# Mutating a nanobody against L-carnitine dehydrogenase

The target is L-carnitine dehydrogenase from Hyphomicrobiales.

Target sequence, possibly a single domain: MLDGIDFEPVFFAPFVSSVMTVEPNWGDHHGQLNAAYYGLLFDRAVDEAVFLVGLGPHRVESRSASFVTIEAHQRFLRELRVGQEVRVTLRLVNYDDKRMHLFQELHHAREGWIAATCEQIAQHVEAGTRRVAPFPDEVLERLALMKAAHGALPIPEGLGRPVNMPIRLS

Starting nanobody, numbered sequentially like the target: QVQLVESGGGLVQAGDSLRLSCAASGRSFSDLALGWFRQAPGKERERVASIYWDGGFTDYADSVKGRFTISRDNAKRTLYLQMNTLKPEDTAVYYCAAQDYTGKVYWGQGTQVTVSS

Structure prediction before any mutation:
């Protein structure tokens, strides 16, 4: 049923994306990665990760499931520059019948430090209609396995952290 | 395609050390996420340790943290697991695993580690 996936239902924890390189056209005039392109890196990693549970572009011809991000919170921790190689880790924090709660960390590929994080809610939509719908049963089964594997990880630093700056009231 | 061959398993006494090796062939080794998993009789296969890239990110199960060390040598295309202070509950078949960027997981055949009291 799930093309390209080894049938043993064991998930690495966390998921780790392929290597991506910060491209020249993503840099500002100082060669620093523009904030908008952080989202692109996170999106590419989500696409790779959801393939493991049976979602994504490889399923398009059969009315395969798709998703939209409905909430996202990004933190920018350390600058990236054009030419640097990166990888994204992704954890499935939780899910329900139509949504996934994901936490991602953007790492320098060789040195391992975290440049940014993205916490998001992704919601399943049917590819043809774009209407919200429950995940197919086989996707839910894989989500359960992924959550079990990822649930053994320590709670990520910054999970659930709101945007906050203490305000002095005087 | 990735092929993985484990070695270094055996029978040891509690408190001893043992080093497992996993030789990889095929695709670019440095692009693989690598890990050790184990399965004891009557139990589910469990993650022991994972290592990504040139060793910049590692992760360990709580039961082995501080005792086991995962490492990789990209030039030799080899993954290692150094197991110190072994306990009888570490007895299991240990599997080397690799995952490529498409999410496909490749497994070795496993190597038996037995820790006697």
């Amino acid at each position: 049923m799930l093309d390209g996936i080894d049938f043993e239902p064991v998930f690495f924890a966390p998921f780790v994306s392929s290597v991506m390189t910060v491209e020249p056209n993503w840099g500002d005039h100082h060669g620093q990665l523009n904030a908008a392109y952080y989202g692109l890196l996170f999106d590419r990693a989500v696409d790779e990760a959801v393939f493991l549970v049976g979602l994504g572009p490889h399923r398009v011809e059969s009315r395969s499931a798709s998703f939209v991000t409905i909430e996202a919170h990004q933190r920018f921790l350390r600058e990236l520059r054009v030419g640097q190689e990166v990888r994204v880790t992704l954890r499935l924090v939780n899910y329900d019948d139509k949504r996934m709660h994901l936490f991602q960390e953007l790492h320098h590929a060789r040195e391992g430090w975290i440049a940014a994080t993205c916490e998001q809610i992704a919601q399943h939509v049917e590819a043809g209609t774009r209407r919200v719908a429950p995940f197919p049963d086989e996707v839910l089964e894989r989500l359960a396995l992924m959550k079990a594997a990822h649930g053994a990880l320590p709670i990520p630093e910054g999970l659930g952290r709101p945007v906050n700056m203490p305000i002095r009231l005087s | 395609q990735v092929q993985l061959v484990e070695s270094g398993g055996g029978l040891v006494q509690a408190g001893d050390s043992l080093r497992l090796s996993c030789a990889a062939s095929g695709r670019s080794f440095s692009d693989l996420a690598l890990g050790w998993f184990r399965q004891a009789p009557g139990k589910e296969r469990e993650r022991v340790a994972s290592i990504y890239w040139d060793g910049g990110f590692t992760d360990y199960a709580d039961s082995v943290k501080g005792r086991f060390t995962i490492s990789r040598d990209n030039a030799k295309r080899t993954l290692y697991l150094q197991m110190n202070t072994l306990k009888p509950e570490d007895t299991a078949v240990y599997y080397c695993a690799a995952q490529d960027y498409t999410g496909k997981v490749y497994w070795g055949q496993g190597t038996q580690v037995t820790v006697s009291s």

All structures and outcomes here are computed predictions, not experimental measurements.

## L34M/F57Y/Y101K/V105G

This mutant changes binder L34 in CDR1, F57 in CDR2, and Y101 and V105 in CDR3. The starting design cannot be placed reliably on the target, so their original contacts are unknown.

Given these mutations, the mutant is expected to surpass the start in binding, and it becomes the incumbent. Y57 rests against target V16 and T89, G105 forms a backbone-to-backbone hydrogen bond with target E8, M34 grazes target F12, and K101 finds no consistent partner. No single mutation can take the credit.

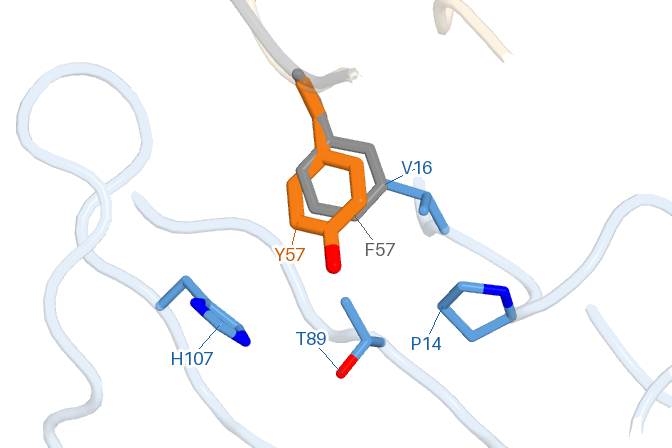
F57Y near target P14, V16, T89 and H107, with the old binder laid onto the new pose, the old side chain gray, the new one orange and the target blue. Only one of the repeated predictions is pictured each time, with dashes for its possible hydrogen bonds; the text counts only contacts that most of the models share.

## Y52E

Binder Y52, in CDR2, lies against target F12 and V16 and hydrogen-bonds to the backbone of target P14.

Once Y52E is made, the predicted interaction is undermined. Glutamate keeps only the V16 contact, probably leaving a charge beside a nonpolar patch with nothing to compensate.

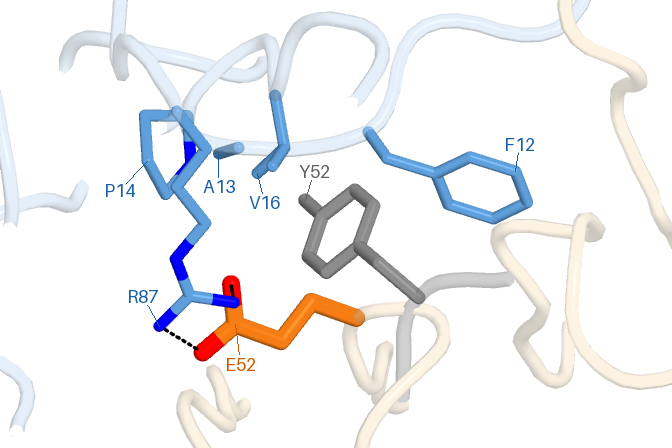
Y52E with target F12, P14, V16 and R87.

## Y52T

The same tyrosine, with its contacts to target F12, P14 and V16, now becomes threonine.

The prediction classes this change as stabilizing for binding, and the mutant becomes the incumbent. T52 keeps V16 and hydrogen-bonds to target R87, while binder S50 picks up F12. A small, uncharged side chain seems to fit here, letting a neighbor cover what the ring leaves behind.

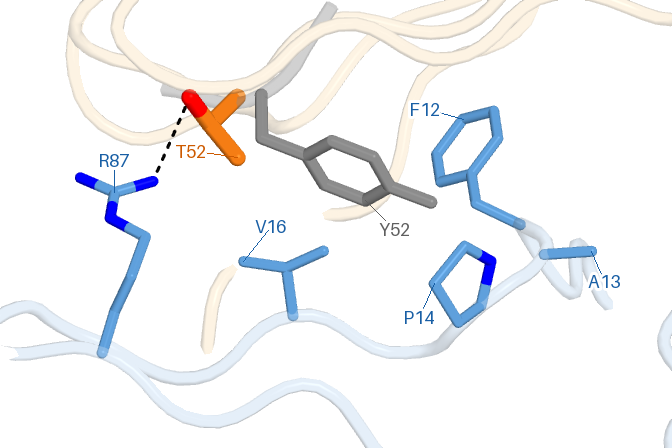
Y52T with target F12, P14, V16 and R87.

## A33R

Binder A33, in CDR1, contacts only target F12.

Given A33R, the mutant is expected to far surpass the incumbent in binding, and it takes over. R33 lies against target F12 and F15, hydrogen-bonds to the backbone of V16 and forms a salt bridge with E48. Binder W53 also gains contact with target S17 and S18. Arginine likely suits this site because its long stem can cover aromatic rings while its charged tip reaches polar partners.

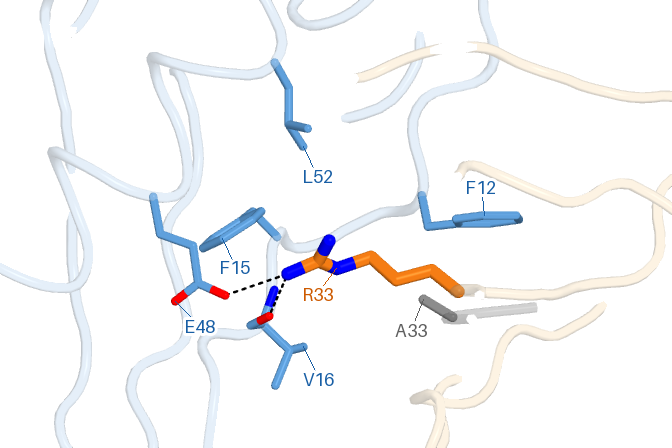
A33R with target F12, F15, V16 and E48.

## R33L/Y57F/K101Y/G105V

Binder R33 engages target F12, F15, V16 and E48, and Y57 leans on target P14, V16, R87 and T89. K101 only brushes target F51 and L52, as G105 does E8 and V10.

Once these four mutations are made, the predicted interaction is severely undermined, and the incumbent stays. The mutant has no dependable binding position. Losing arginine's polar contacts is a plausible cause, but the three accompanying reversions to starting residues may also contribute.

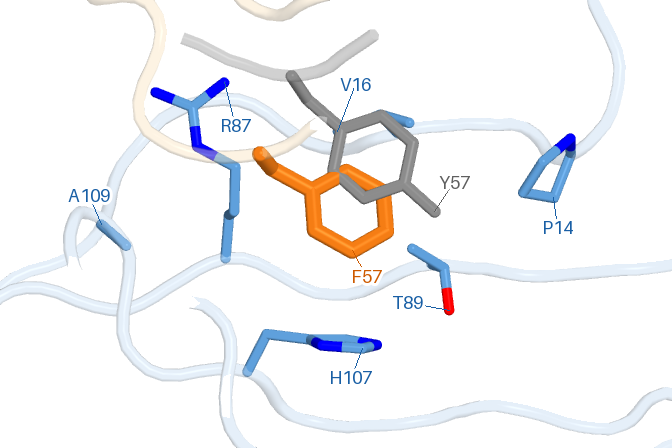
Y57F with target P14, V16, R87 and T89.

## G35N/W53F/D54T/Y57F

Binder G35, in CDR1, grazes target F12. In CDR2, W53 contacts target S17 and S18, D54 forms a salt bridge with target R87, and Y57 covers target P14, V16, R87 and T89.

This set is predicted to be strongly destabilizing for binding, and again the complex cannot be modelled with confidence. Removing D54's charge or crowding position 35 could be responsible, though the effects cannot be separated.

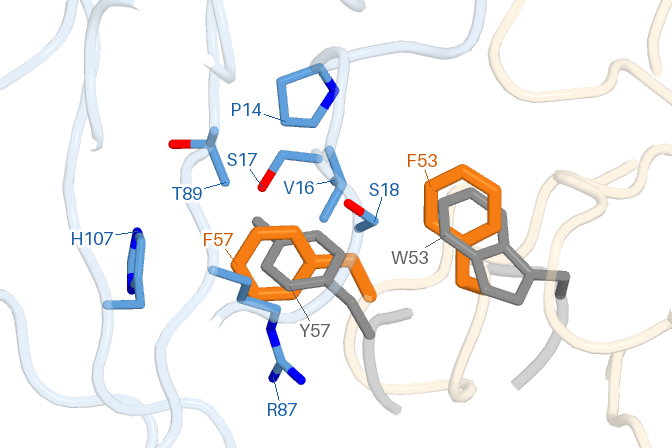
Y57F and W53F with target V16, S17, S18, R87 and T89.

## T102R

Binder T102, in CDR3, makes only glancing contact with target F51 and L52.

Given T102R, the mutant is expected to roughly equal the incumbent in binding, so the mutation is not kept. Arginine skims the same two residues. A positive charge apparently adds little when it finds no partner.

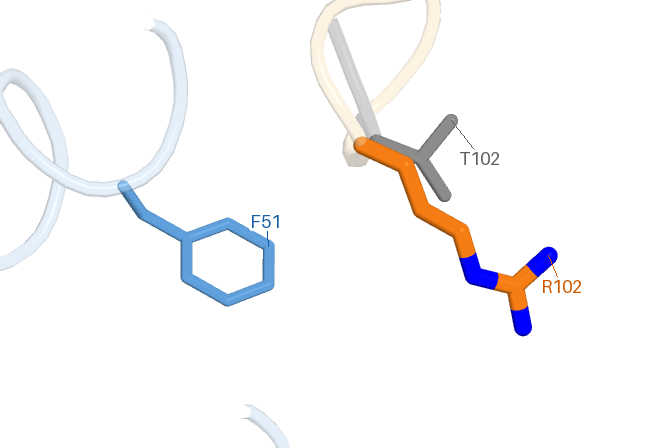
T102R beside target F51.

## R33L/T52W/W53H/Y57F

Binder R33 reaches target F12, F15, V16 and E48, while T52 touches target V16 and hydrogen-bonds to R87. W53 sits against target S17 and S18, and Y57 against target P14, V16, R87 and T89.

Once all four are replaced, the modelled interaction is greatly weakened, and the binder shifts. L33 contacts target F12 and V16, W52 spreads over V16, R87, T89 and H107, H53 meets R87, and F57 has no lasting contact. Binder D59, Q99 and W107 lose their packing against target P14, V10 and E8, respectively. The tryptophan's broad contact evidently cannot offset the combined losses.

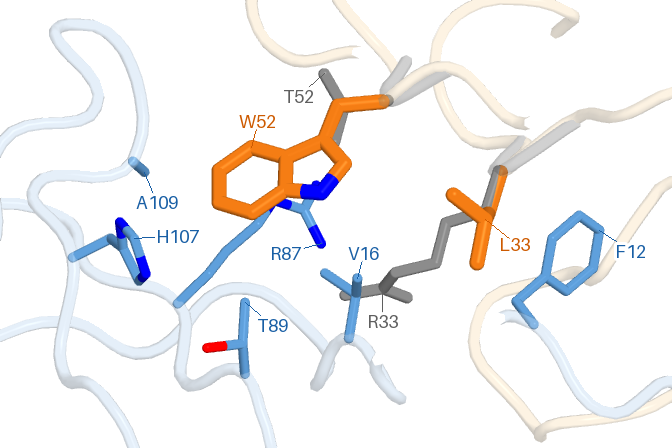
R33L and T52W with target F12, V16, R87, T89 and H107, the old binder laid onto the new pose.

## K104R

Binder K104, in CDR3, lightly touches target F7.

The computed verdict is about neutral for binding, and lysine stays. Arginine brushes target I5 as well as F7, but exchanging one long cation for another at the interface's edge probably changes little.

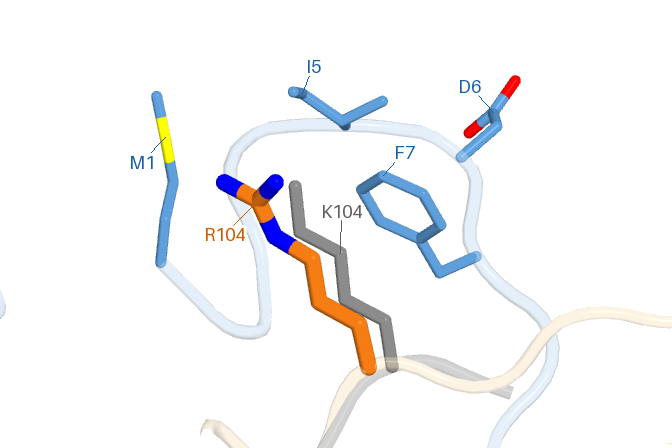
K104R with target I5 and F7.

## M34Y

Binder M34, in CDR1, has only a faint contact with target F12.

Given M34Y, the mutant is expected to bind about as well as the incumbent, which remains in place. Tyrosine is just as marginal at F12, but its neighbor R33 gives up target F15, the V16 hydrogen bond and the E48 salt bridge. R33 instead hydrogen-bonds to the backbone of target P14, and binder A97 gains target V10. The contacts do not readily explain why this trade comes out even.

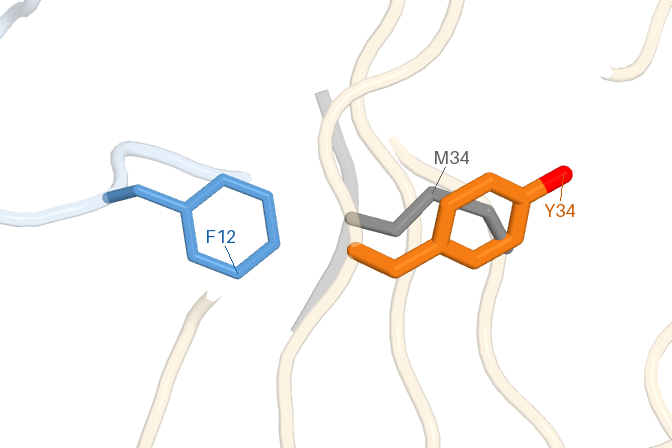
M34Y beside target F12.

## G105Y

Binder G105, in CDR3, sits lightly by target E8 and V10.

Once G105Y is made, the predicted interaction is weakened. Tyrosine lies along target F7, E8, P9 and V10 and hydrogen-bonds to the F7 backbone, but binder W107 loses its packing against E8. The ring may displace a more useful neighbor, or the loop may need glycine's flexibility. More contact does not guarantee a better design.

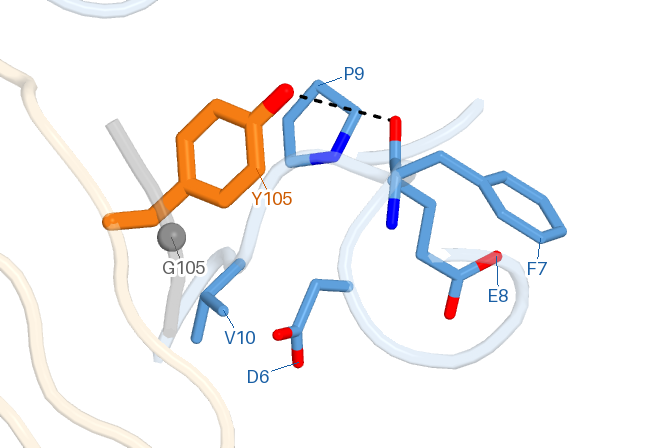
G105Y with target F7, E8, P9 and V10.

## Q99V

Binder Q99, in CDR3, hydrogen-bonds to the backbone of target V10 and nestles against V10, F12 and L52.

The prediction marks valine as destabilizing for binding. It keeps the packing with V10 and F12, and binder A97 gains V10, but the hydrogen bond and the L52 contact disappear. Even among nonpolar side chains, the target's backbone likely needs a polar partner that valine cannot supply.

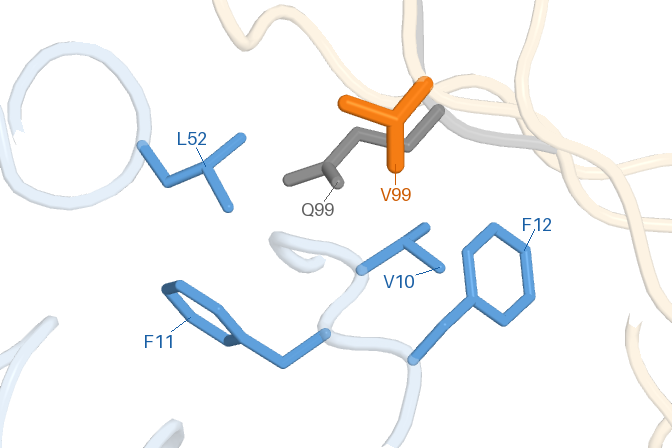
Q99V with target V10, F12 and L52.

## R33F

Binder R33 combines packing against target F12 and F15 with the V16 backbone hydrogen bond and the E48 salt bridge.

Given R33F, the mutant is expected to fall far short of the incumbent in binding. Phenylalanine contacts F12 and V16 but loses F15 and can form neither polar bond, suggesting that nonpolar bulk is not enough here.

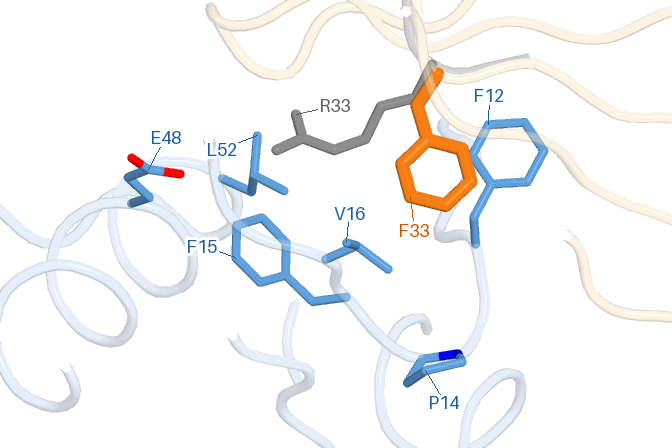
R33F with target F12, F15, V16 and E48.

## R33L

Leucine now replaces R33 with no other mutation, testing the same links to target F12, F15, V16 and E48.

Once R33L is made, the computed interaction is sharply undermined. Leucine retains only F12 and the binder moves, with its A97 gaining target V10 and its W107 losing packing against target E8. This mutation alone is thus enough for a large loss, and could account for much of the decline in both combinations containing it. Arginine's reach and polar tip seem to matter together.

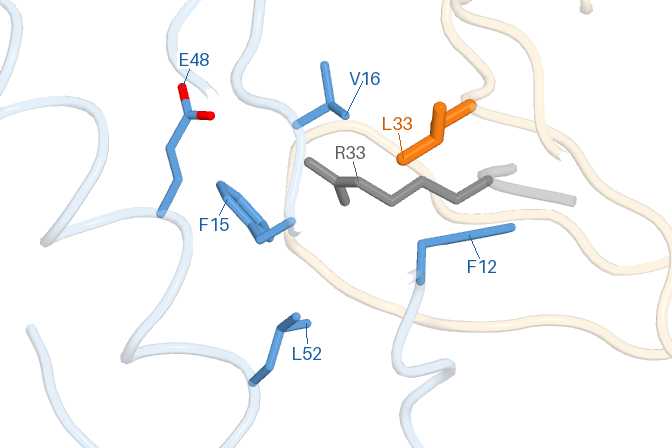
R33L with target F12, F15, V16 and E48.

## G35L

Binder G35 has no side chain and only skims target F12.

Leucine here is predicted to destabilize binding. It contacts target V10 and F12, and binder T52 gains F12, but binder framework residue F37 loses both V10 and F12, and R33 loses its salt bridge to target E48. Glycine probably leaves the room that lets the target settle against F37.

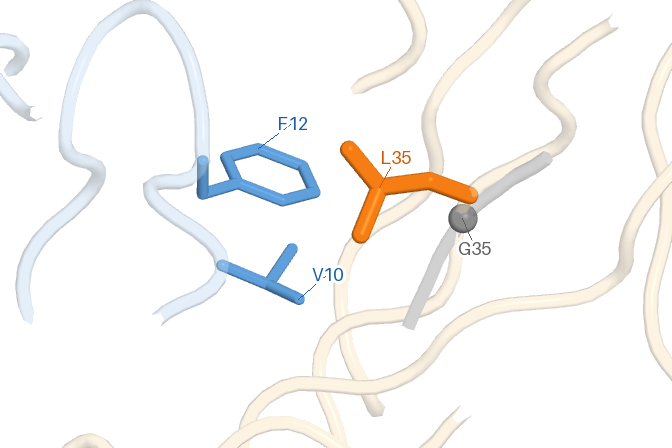
G35L with target V10 and F12.

## G35P

The same glycine, at the fringe of target F12, now becomes proline.

Given G35P, the mutant is expected to bind far less well than the incumbent. Proline contacts target V10 and binder T52 gains F12, but F37 again loses both partners, and binder D59 loses target P14. Besides filling the space, proline restricts the backbone and removes its amide hydrogen, which may explain the larger penalty.

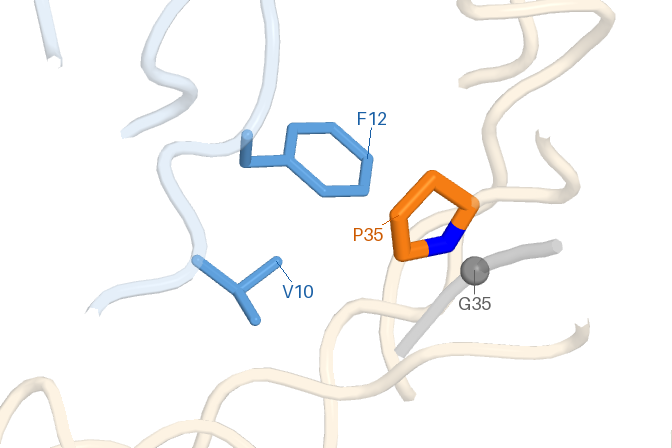
G35P with target V10 and F12.

## W53R

Binder W53, in CDR2, rests against target S17 and S18.

Once W53R is made, the predicted interaction is strengthened, and the mutant becomes the incumbent. R53 hydrogen-bonds to target S18 and joins R33 in pairing with target E48, although binder T52 loses its hydrogen bond to target R87. This polar, acidic patch appears better served by a charged hydrogen-bond donor than by a large ring.

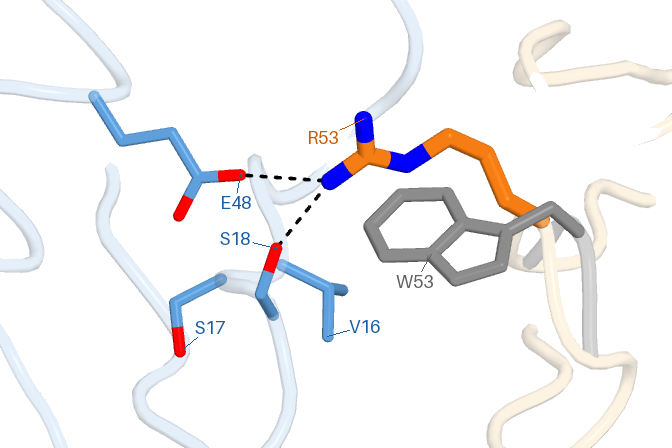
W53R with target S17, S18 and E48.

## What the target wants from a binder

The best design carries A33R/L34M/Y52T/W53R/F57Y/Y101K/V105G. It has a confidently modelled interface and is predicted to bind far better than the start.

Final sequence: QVQLVESGGGLVQAGDSLRLSCAASGRSFSDLRMGWFRQAPGKERERVASITRDGGYTDYADSVKGRFTISRDNAKRTLYLQMNTLKPEDTAVYYCAAQDKTGKGYWGQGTQVTVSS

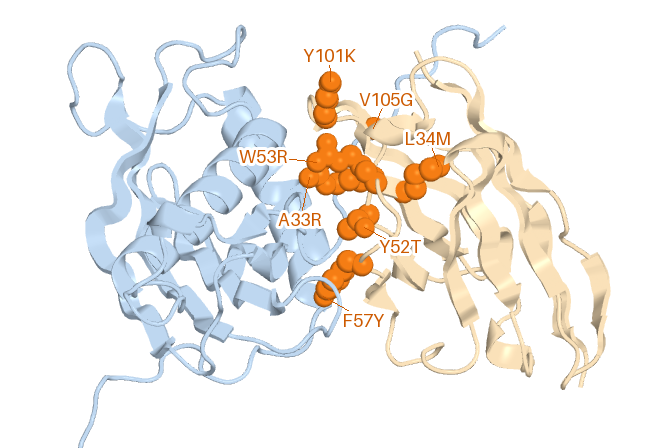
The final complex, with the target pale blue, the binder pale orange and side chains that differ from the start as orange spheres.

The predictions favor a binder that covers the target's loop from F7 to S18 while pairing with nearby charges. Arginine at binder position 33 matters most clearly, spanning target F12, F15, the V16 backbone and E48. A second arginine at 53 serves target S18 and E48. Position 52 does best with a small, uncharged threonine against target V16, and 99 favors glutamine, which both packs and hydrogen-bonds at target V10.

Other binder contacts support the model but are not tested singly. F37 covers target V10 and F12, S50 meets F12, D59 meets P14, and Y57 lies over V16, R87 and T89. Y106 contacts target F7, and W107 engages E8 and V10. Binder D54 and R45 form salt bridges with target R87 and E8, respectively, and the T102 backbone hydrogen-bonds to target R59.

The predictions favor keeping glycine at binder positions 35 and 105, where larger residues gain contacts at their neighbors' expense. They disfavor nonpolar replacements at 33 and 99 and glutamate at 52, while the single substitutions tried at 34, 102 and 104 make little difference.